The starting design is a 68-residue minibinder with two helices joined by an acidic loop, and it has no well-defined position on its target, the Piscirickettsia protein DotC (possibly a single domain of it). All structures and outcomes here are computed predictions, with no binding measurements behind them.

Target sequence: MIDHALYSLEQLSNLNASNQSAYYQQQEQHLTIRLRAVKETALSLGAQAGLAAEAKIIDSFLVSYSDKLDKIFNFNQLLLQSNVLPPVISDSSNSVNVEQGAQSIRVAGRSYKIISQVRFVTAPPTWRDYLYLNYSKPELPNKILLPQNTEEETLWKESVTQGWQQGIRQAVTIYKINLNRLVRDYTGMVLYKKLLTEGLVSPVYVAKKYQGVTGDKNKVTIDDWTWAIKDKPGLQIKSQLWQPVVGKKP

Starting binder sequence: NRRTRIKELLEATIPFIEAQHEAFDLFEALSSSDDDDDDDDDDRDALAAADDSKKKTKKSRRRALRRL

Modelled complex:
Amino acid sequence: MIDHALYSLEQLSNLNASNQSAYYQQQEQHLTIRLRAVKETALSLGAQAGLAAEAKIIDSFLVSYSDKLDKIFNFNQLLLQSNVLPPVISDSSNSVNVEQGAQSIRVAGRSYKIISQVRFVTAPPTWRDYLYLNYSKPELPNKILLPQNTEEETLWKESVTQGWQQGIRQAVTIYKINLNRLVRDYTGMVLYKKLLTEGLVSPVYVAKKYQGVTGDKNKVTIDDWTWAIKDKPGLQIKSQLWQPVVGKKP
Amino acid sequence: NRRTRIKELLEATIPFIEAQHEAFDLFEALSSSDDDDDDDDDDRDALAAADDSKKKTKKSRRRALRRL
Repeated sequence: MIDHALYSLEQLSNLNASNQSAYYQQQEQHLTIRLRAVKETALSLGAQAGLAAEAKIIDSFLVSYSDKLDKIFNFNQLLLQSNVLPPVISDSSNSVNVEQGAQSIRVAGRSYKIISQVRFVTAPPTWRDYLYLNYSKPELPNKILLPQNTEEETLWKESVTQGWQQGIRQAVTIYKINLNRLVRDYTGMVLYKKLLTEGLVSPVYVAKKYQGVTGDKNKVTIDDWTWAIKDKPGLQIKSQLWQPVVGKKP
Repeated sequence: NRRTRIKELLEATIPFIEAQHEAFDLFEALSSSDDDDDDDDDDRDALAAADDSKKKTKKSRRRALRRL
């Protein structure tokens, strides 16, 4: 690059691969960096495209089940008063095995846990909120990162194929995670309603507070009300509270 | 293979959720069949402080002042 000095006959006579100058090493590093960049670009593009392609197929499959899923995941029936979504109860002794159709539920002991608390919602959740993947196709990379010779074309094709397969596997993994989360949340809300009738959890209390006249110099609201959750559900683990109030007689 | 597995997972989930509904519906039927009167009674808890306007709703079946 900057070598304006002439080579000596001795220097040229003694060249071999093992005594190569930093120049040859630097060239190899530069070529390796380029090939790595082409490979990484192909892997990334392939993965994003494979993810988007499989996600679209999964979403289309889910559309074909829409009627059935709408019937079985009915969050609207689970809403509490004042548009409050129930807490999610987990039964740590019962595990949902989605891969085997949940045929093996273990009941070795009863251990319940609140893993998500009540909240106000404007509309009940739907299975669509959980399961649709909605991945967009990727943008193509900068032209300089596209293959420019036969070696790079071969590397590109191998790497894009590898990336595509990784993207497909990722879409399936995300689907499984989302399905497990949907099942967990839905069955946990159903479980809350069951435990509520059995006295094992406390109800939610919603209060409204009259604010009267509110506002500032530019806006006034009259008869303003706010809604607040006063008491959140808790687990009742003490069995004496399940019994009639025998000890309450003073 | 992958798509078959996705279908199998969803199809296994459906009867599991349906079984949860069936158990829940049975329990609801048993617990609500005669519950006109003592349901909630206890909201005796009653909390705060909603006002008179509340008493003109379906709460009229309960004591009008049943809120804390």

What does the first trial, L10Q in the binder's first helix, do? The variant is inferior by the score, so Leu10 stays. A polar amide replaces a hydrophobic side chain, but neither design docks reliably, so contacts cannot explain the difference.

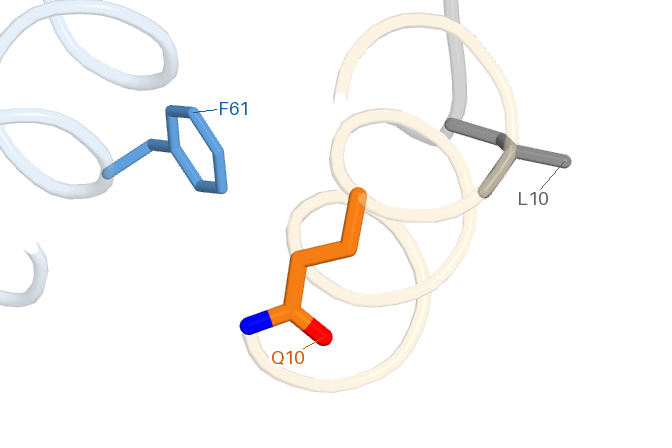
L10Q near target Phe61, with the old binder overlaid on the new pose, the old side chain gray, the new one orange and target residues blue. The close-ups each come from a single predicted structure, whose polar contacts are dashed; the text goes by what most predictions agree on, which may be fewer bonds.

How does F24L, further along the same helix, fare? Predicted binding is improved, and this becomes the best design so far. The binder now settles into a defined position, with Leu24 against target Gln77, Leu78 and Lys193. Leucine may fit where the larger, rigid ring does not, though there are no dependable Phe24 contacts to compare.

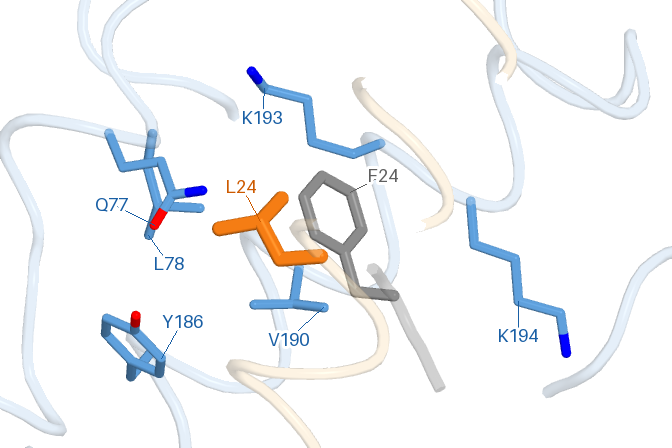
F24L with target Gln77, Leu78, Tyr186, Val190, Lys193 and Lys194.

What comes of R62M in the second helix? Predicted binding is essentially unchanged, and Arg62 is kept. Neither side chain holds a lasting contact with the target. The binder shifts, so that its His21 hydrogen-bonds to the backbone of target Lys71 and its Leu24 meets target Val190, without a net benefit.

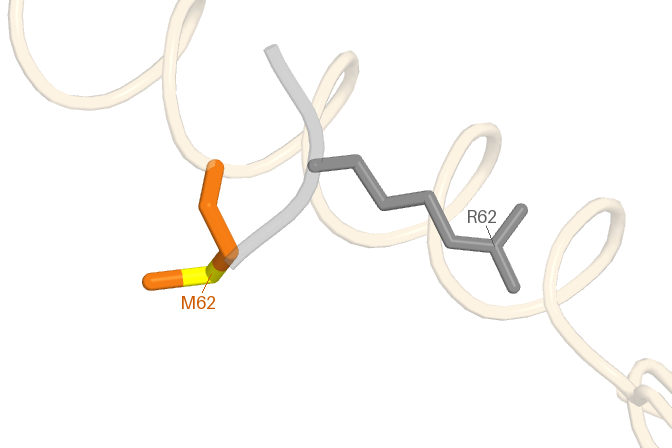
R62M, with the old binder overlaid on the new pose and no target residue close enough to draw.

What happens when I14L in the first helix joins S60D and L65Y in the second? Predicted affinity decreases, and the set is dropped. Binder Ile14 had rested against target Tyr65, Lys68 and Ile72, while Ser60 and Leu65 had no stable partners. The variant loses its defined placement. Reshaping position 14 is a plausible cause, but this trial cannot separate the three substitutions.

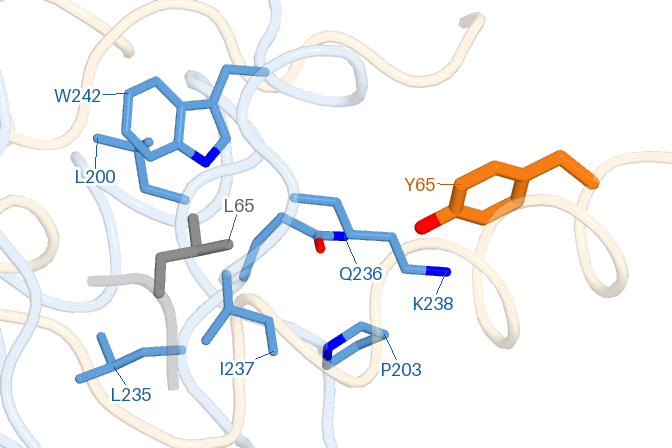
L65Y, with the variant overlaid on the earlier pose, near target Leu200, Pro203, Leu235, Ile237 and Trp242.

What about reversing a charge in the first helix with E28R? The result is inferior by the score and is discarded. Binder Glu28 had a hydrogen bond to target Gln77 and a salt bridge to target Lys193. With arginine the docking becomes uncertain, perhaps because one positive charge now faces another.

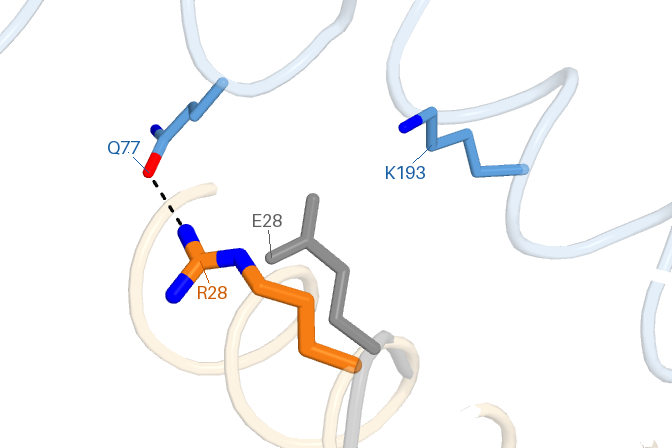
E28R with target Gln77 and Lys193.

How does T57Y in the second helix turn out? Predicted affinity increases, and the substitution is carried forward. Threonine made no consistent contact, whereas the longer tyrosine reaches target Val183. The binder moves, bringing its Leu9 onto target Leu179 and giving up the bridge from its Glu28 to target Lys193. The added hydrophobic contact seems to outweigh that ion pair.

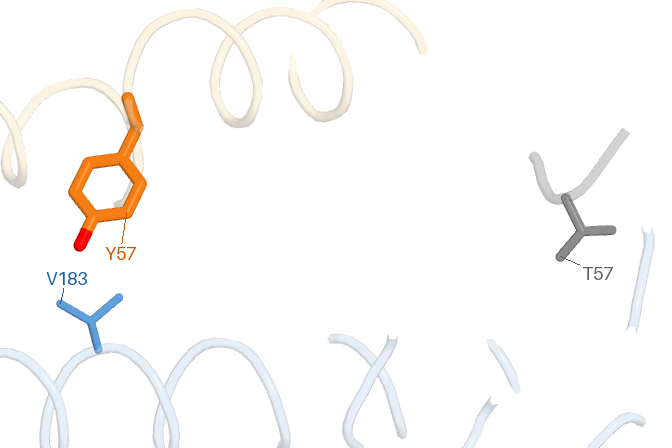
T57Y beside target Val183, with the old binder overlaid on the new pose.

What is the effect of L9E, early in the first helix? Predicted binding is sharply reduced, so Leu9 remains. Glutamate still touches target Leu179, but a carboxylate is probably a poor partner for that hydrocarbon side chain. As the binder shifts, its Arg2 stops packing against target Glu54, and the backbone of its Ile6 loses a hydrogen bond to target Tyr175.

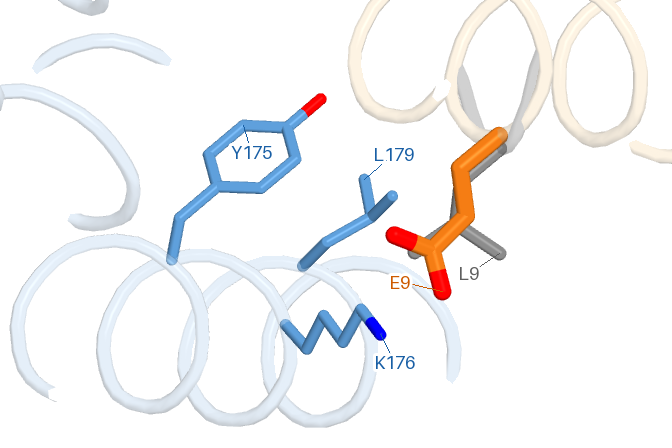
L9E with target Tyr175, Lys176 and Leu179.

What does Q20D do in the middle of the first helix? It is far inferior by the score and is not adopted. Binder Gln20 had lain against target Thr187, and with the shorter, charged aspartate no dependable binding position is found. This design may rely on the reach of glutamine.

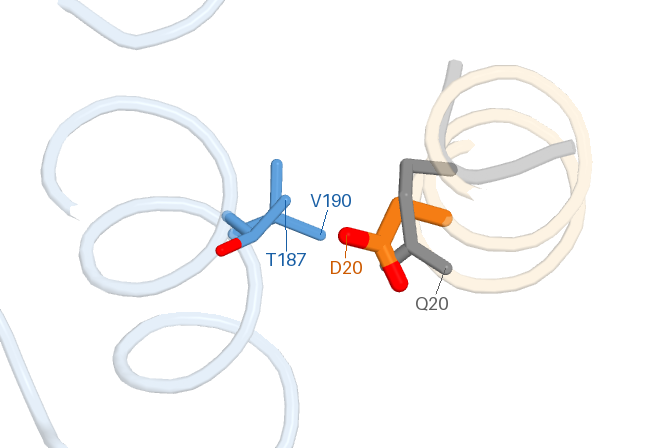
Q20D with target Thr187 and Val190.

How does D36L, in the acidic loop, compare? Predicted affinity stays about level, and Asp36 is retained. Neither residue engages the target steadily, so the extra hydrophobic surface has no evident partner. The salt bridge from binder Glu28 to target Lys193 returns, to little effect.

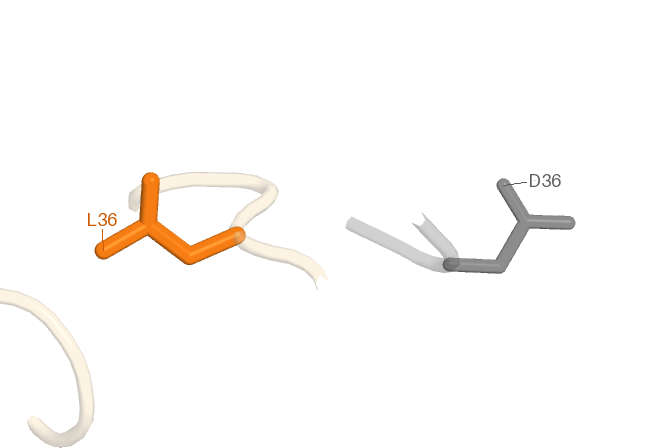
D36L, with the old binder overlaid on the new pose and no target residue within drawing range.

And what of Q20N in the first helix? Predicted affinity decreases steeply, and Gln20 stays. Asparagine keeps the neutral amide but is one carbon shorter, and again the binder cannot be placed reliably. In this setting, losing the reach to target Thr187 explains both results better than charge does.

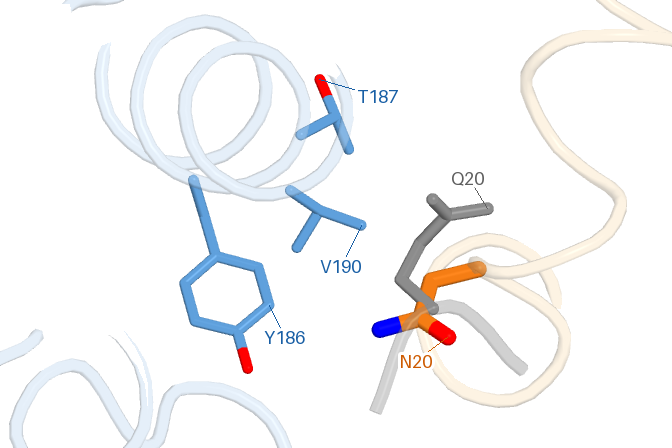
Q20N with target Tyr186, Thr187 and Val190.

What follows from combining H21N and F27V in the first helix with K55R in the second? The trio is superior by the score and becomes the best design so far. Binder His21 only grazed the target, whereas Asn21 hydrogen-bonds to target Gln77, Tyr186 and the backbone of Ile72. Binder position 27 trades target Lys194 for Thr197, and position 55 remains without a firm contact.

Nearby, binder Leu24 leaves target Gln77 and Leu78 for Val190, binder Glu28 regains target Lys193, and binder Gln20 no longer packs against target Thr187. The asparagine's hydrogen bonds are an attractive explanation, but no substitution is tested alone.

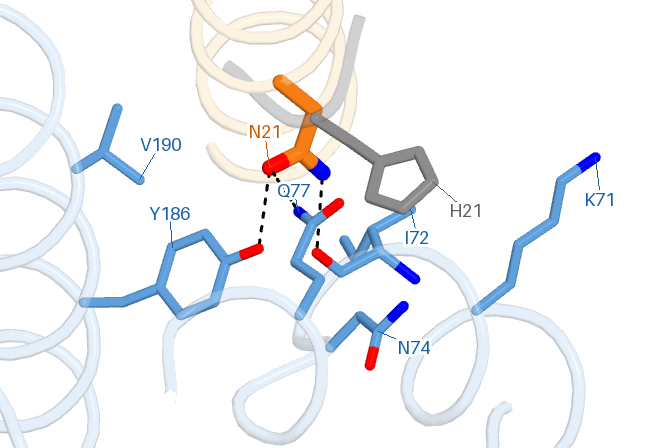
H21N with target Lys71, Ile72, Asn74, Gln77, Tyr186 and Val190.

How does L65F, near the end of the second helix, perform? Predicted binding is effectively unchanged, and Leu65 is kept. Leucine already leans on target Lys176. Phenylalanine adds a backbone hydrogen bond to that lysine and touches target Asn180, but these extra contacts bring no clear gain.

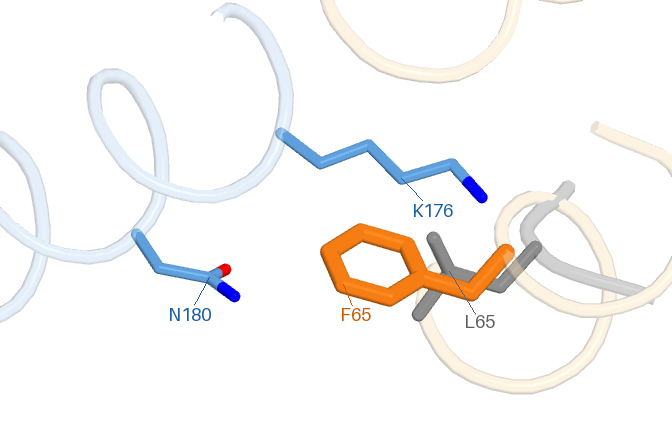
L65F with target Lys176 and Asn180.

What happens with K7H and L10A in the first helix, plus L68V at the binder's tail? Predicted binding is greatly reduced, and none is kept. Binder Lys7 had lain on target Phe61, binder Leu10 on target Phe61, Tyr65 and Leu69, and binder Leu68 on target Val172 and Lys176. The variant has no settled position. Shortening all three side chains plausibly removes too much packing, though their shares are unknown.

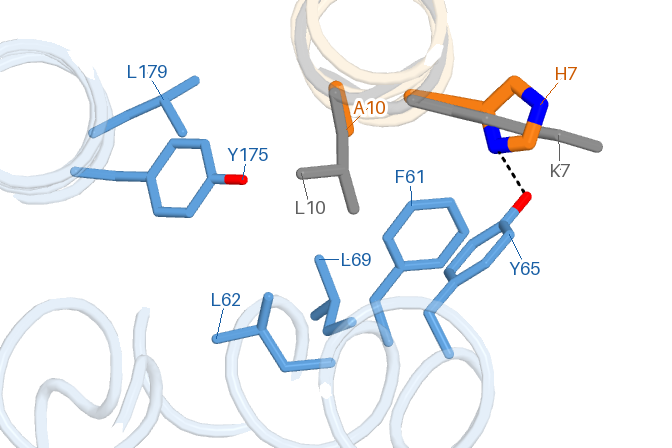
L10A and K7H with target Phe61, Leu62, Tyr65, Leu69, Tyr175 and Leu179.

What about R3S and L10I in the first helix, with D51K in the second? Predicted affinity hardly moves, and the set is left behind. Binder Ser3 lacks the arginine's salt bridge to target Glu54 and its contact with target Ile57. Binder Lys51 puts a like charge beside target Arg110, where aspartate formed a salt bridge. Binder Ile10 keeps target Tyr65 and swaps Phe61 and Leu69 for Leu179. The two ion pairs look dispensable, although opposing effects could be cancelling.

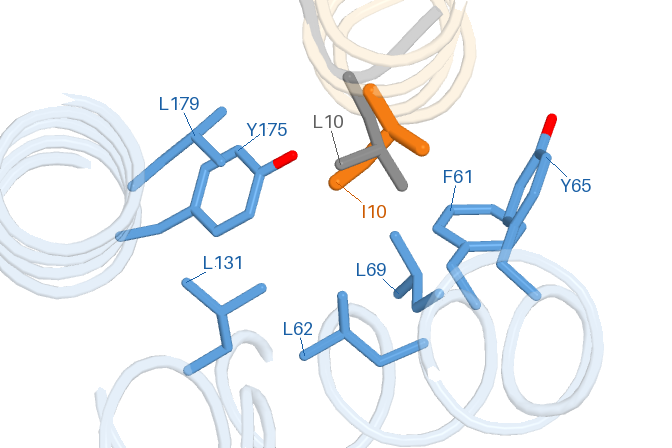
L10I with target Phe61, Leu62, Tyr65, Leu69, Tyr175 and Leu179.

What does Q20D do in the first helix of the best design so far? Predicted affinity increases greatly, and the substitution is carried forward. Binder Gln20 by now only brushes target Thr187 and Val190, while Asp20 sits against Val190. Binder Ile17 and Arg61 gain contact with target Val183, and binder Leu68 with target Tyr175, although binder Glu28 loses its salt bridge.

The same substitution was far inferior by the score before H21N, F27V and K55R arrived. Those changes may have freed position 20 from its role at target Thr187, so that a shorter side chain now lets the helices seat more closely.

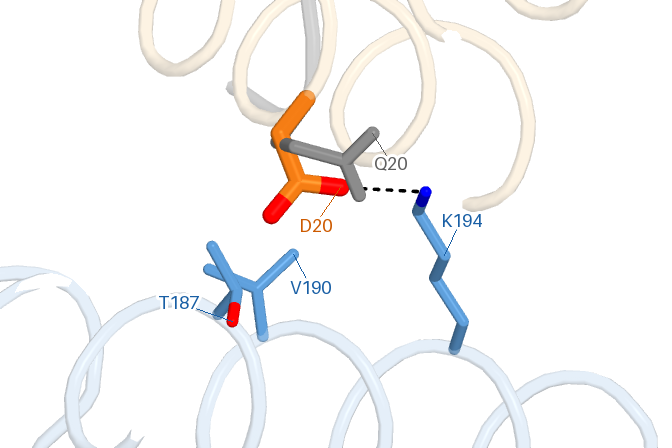
Q20D with target Thr187, Val190 and Lys194.

How does V27M, late in the first helix, fare? Predicted binding is about the same, so Val27 stays. Valine touches target Thr197, and the longer methionine also reaches target Lys194 and Glu198. Spreading over these charged neighbours apparently adds little.

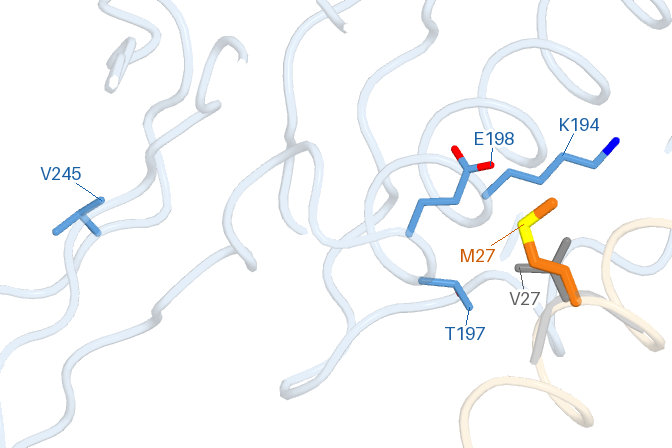
V27M with target Lys194, Thr197, Glu198 and Val245.

What does L65F in the second helix do with Asp20 in place? Predicted binding is again unchanged, and leucine is retained. As before, phenylalanine keeps the packing on target Lys176, adds a backbone hydrogen bond to it and reaches target Asn180. Either hydrophobic side chain seems adequate here.

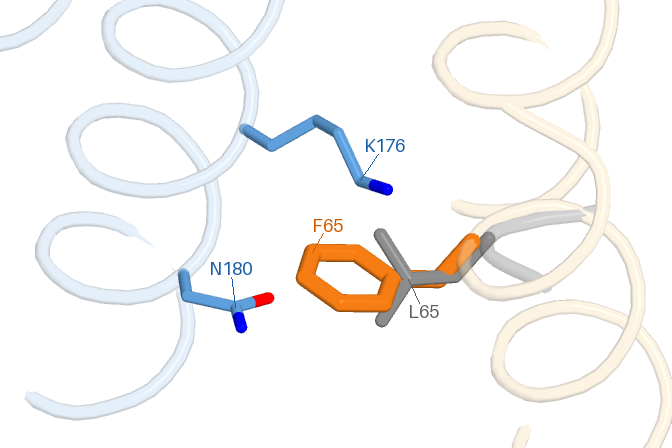
L65F beside target Lys176 and Asn180.

What results from T13P, I14V and E28D, all in the first helix? The variant is far inferior by the score and is set aside. Binder Thr13 had only skimmed target Phe73, Leu179 and Val183, and binder Glu28 target Lys193 and Thr197, but binder Ile14 was seated on target Tyr65, Lys68 and Ile72. No reliable docking remains. Proline may disrupt the helix and valine may underfill its site, but the causes cannot be separated.

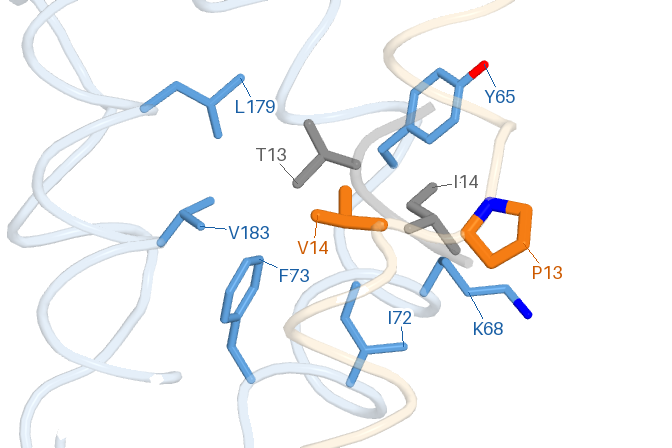
I14V and T13P, with the variant overlaid on the earlier pose, near target Tyr65, Lys68, Ile72, Phe73, Leu179 and Val183.

The best design overall carries Q20D, H21N, F24L, F27V, K55R and T57Y. It is far superior to the start by the score, and its interface is predicted with confidence.

Final binder sequence: NRRTRIKELLEATIPFIEADNEALDLVEALSSSDDDDDDDDDDRDALAAADDSKRKYKKSRRRALRRL

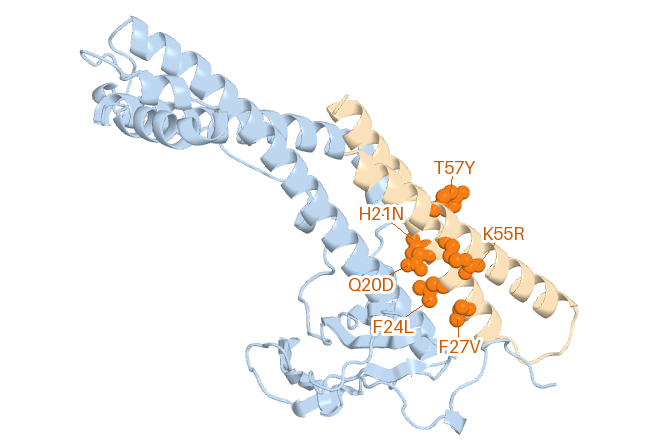
The final complex, with the target pale blue, the binder pale orange and the side chains that differ from the start as orange spheres.

On this target, the predictions favor an unbroken first helix that lays hydrophobic side chains along a largely helical surface. Binder Ile6, Leu9, Leu10 and Ile14 cover the patch around target Phe61, Tyr65, Ile72, Tyr175 and Leu179. Binder Phe16, Ile17 and Leu24 extend the strip over target Val183, Tyr186 and Val190, and binder Leu65 and Leu68 meet target Lys176 from the other end of the chain. Binder Tyr57 helped when introduced but has no steady contact in the final model.

Small polar side chains suit binder positions 20 and 21, with Asn21 hydrogen-bonding to target Ile72 and Tyr186, and Asp20 favored only after the substitutions that brought in Asn21. Binder Arg2 and Arg3 pair with target Glu54, and binder Glu18 with target Lys68, though the salt bridges that came and went in the trials seem less decisive than packing.

The predictions disfavor an acid at binder position 9, glutamine at 10 and arginine at 28. Less certainly, they caution against proline within the first helix and against trimming its hydrophobic side chains. Extra bulk at binder positions 27 and 65, or a hydrophobic residue at 36 or 62, brings no predicted gain.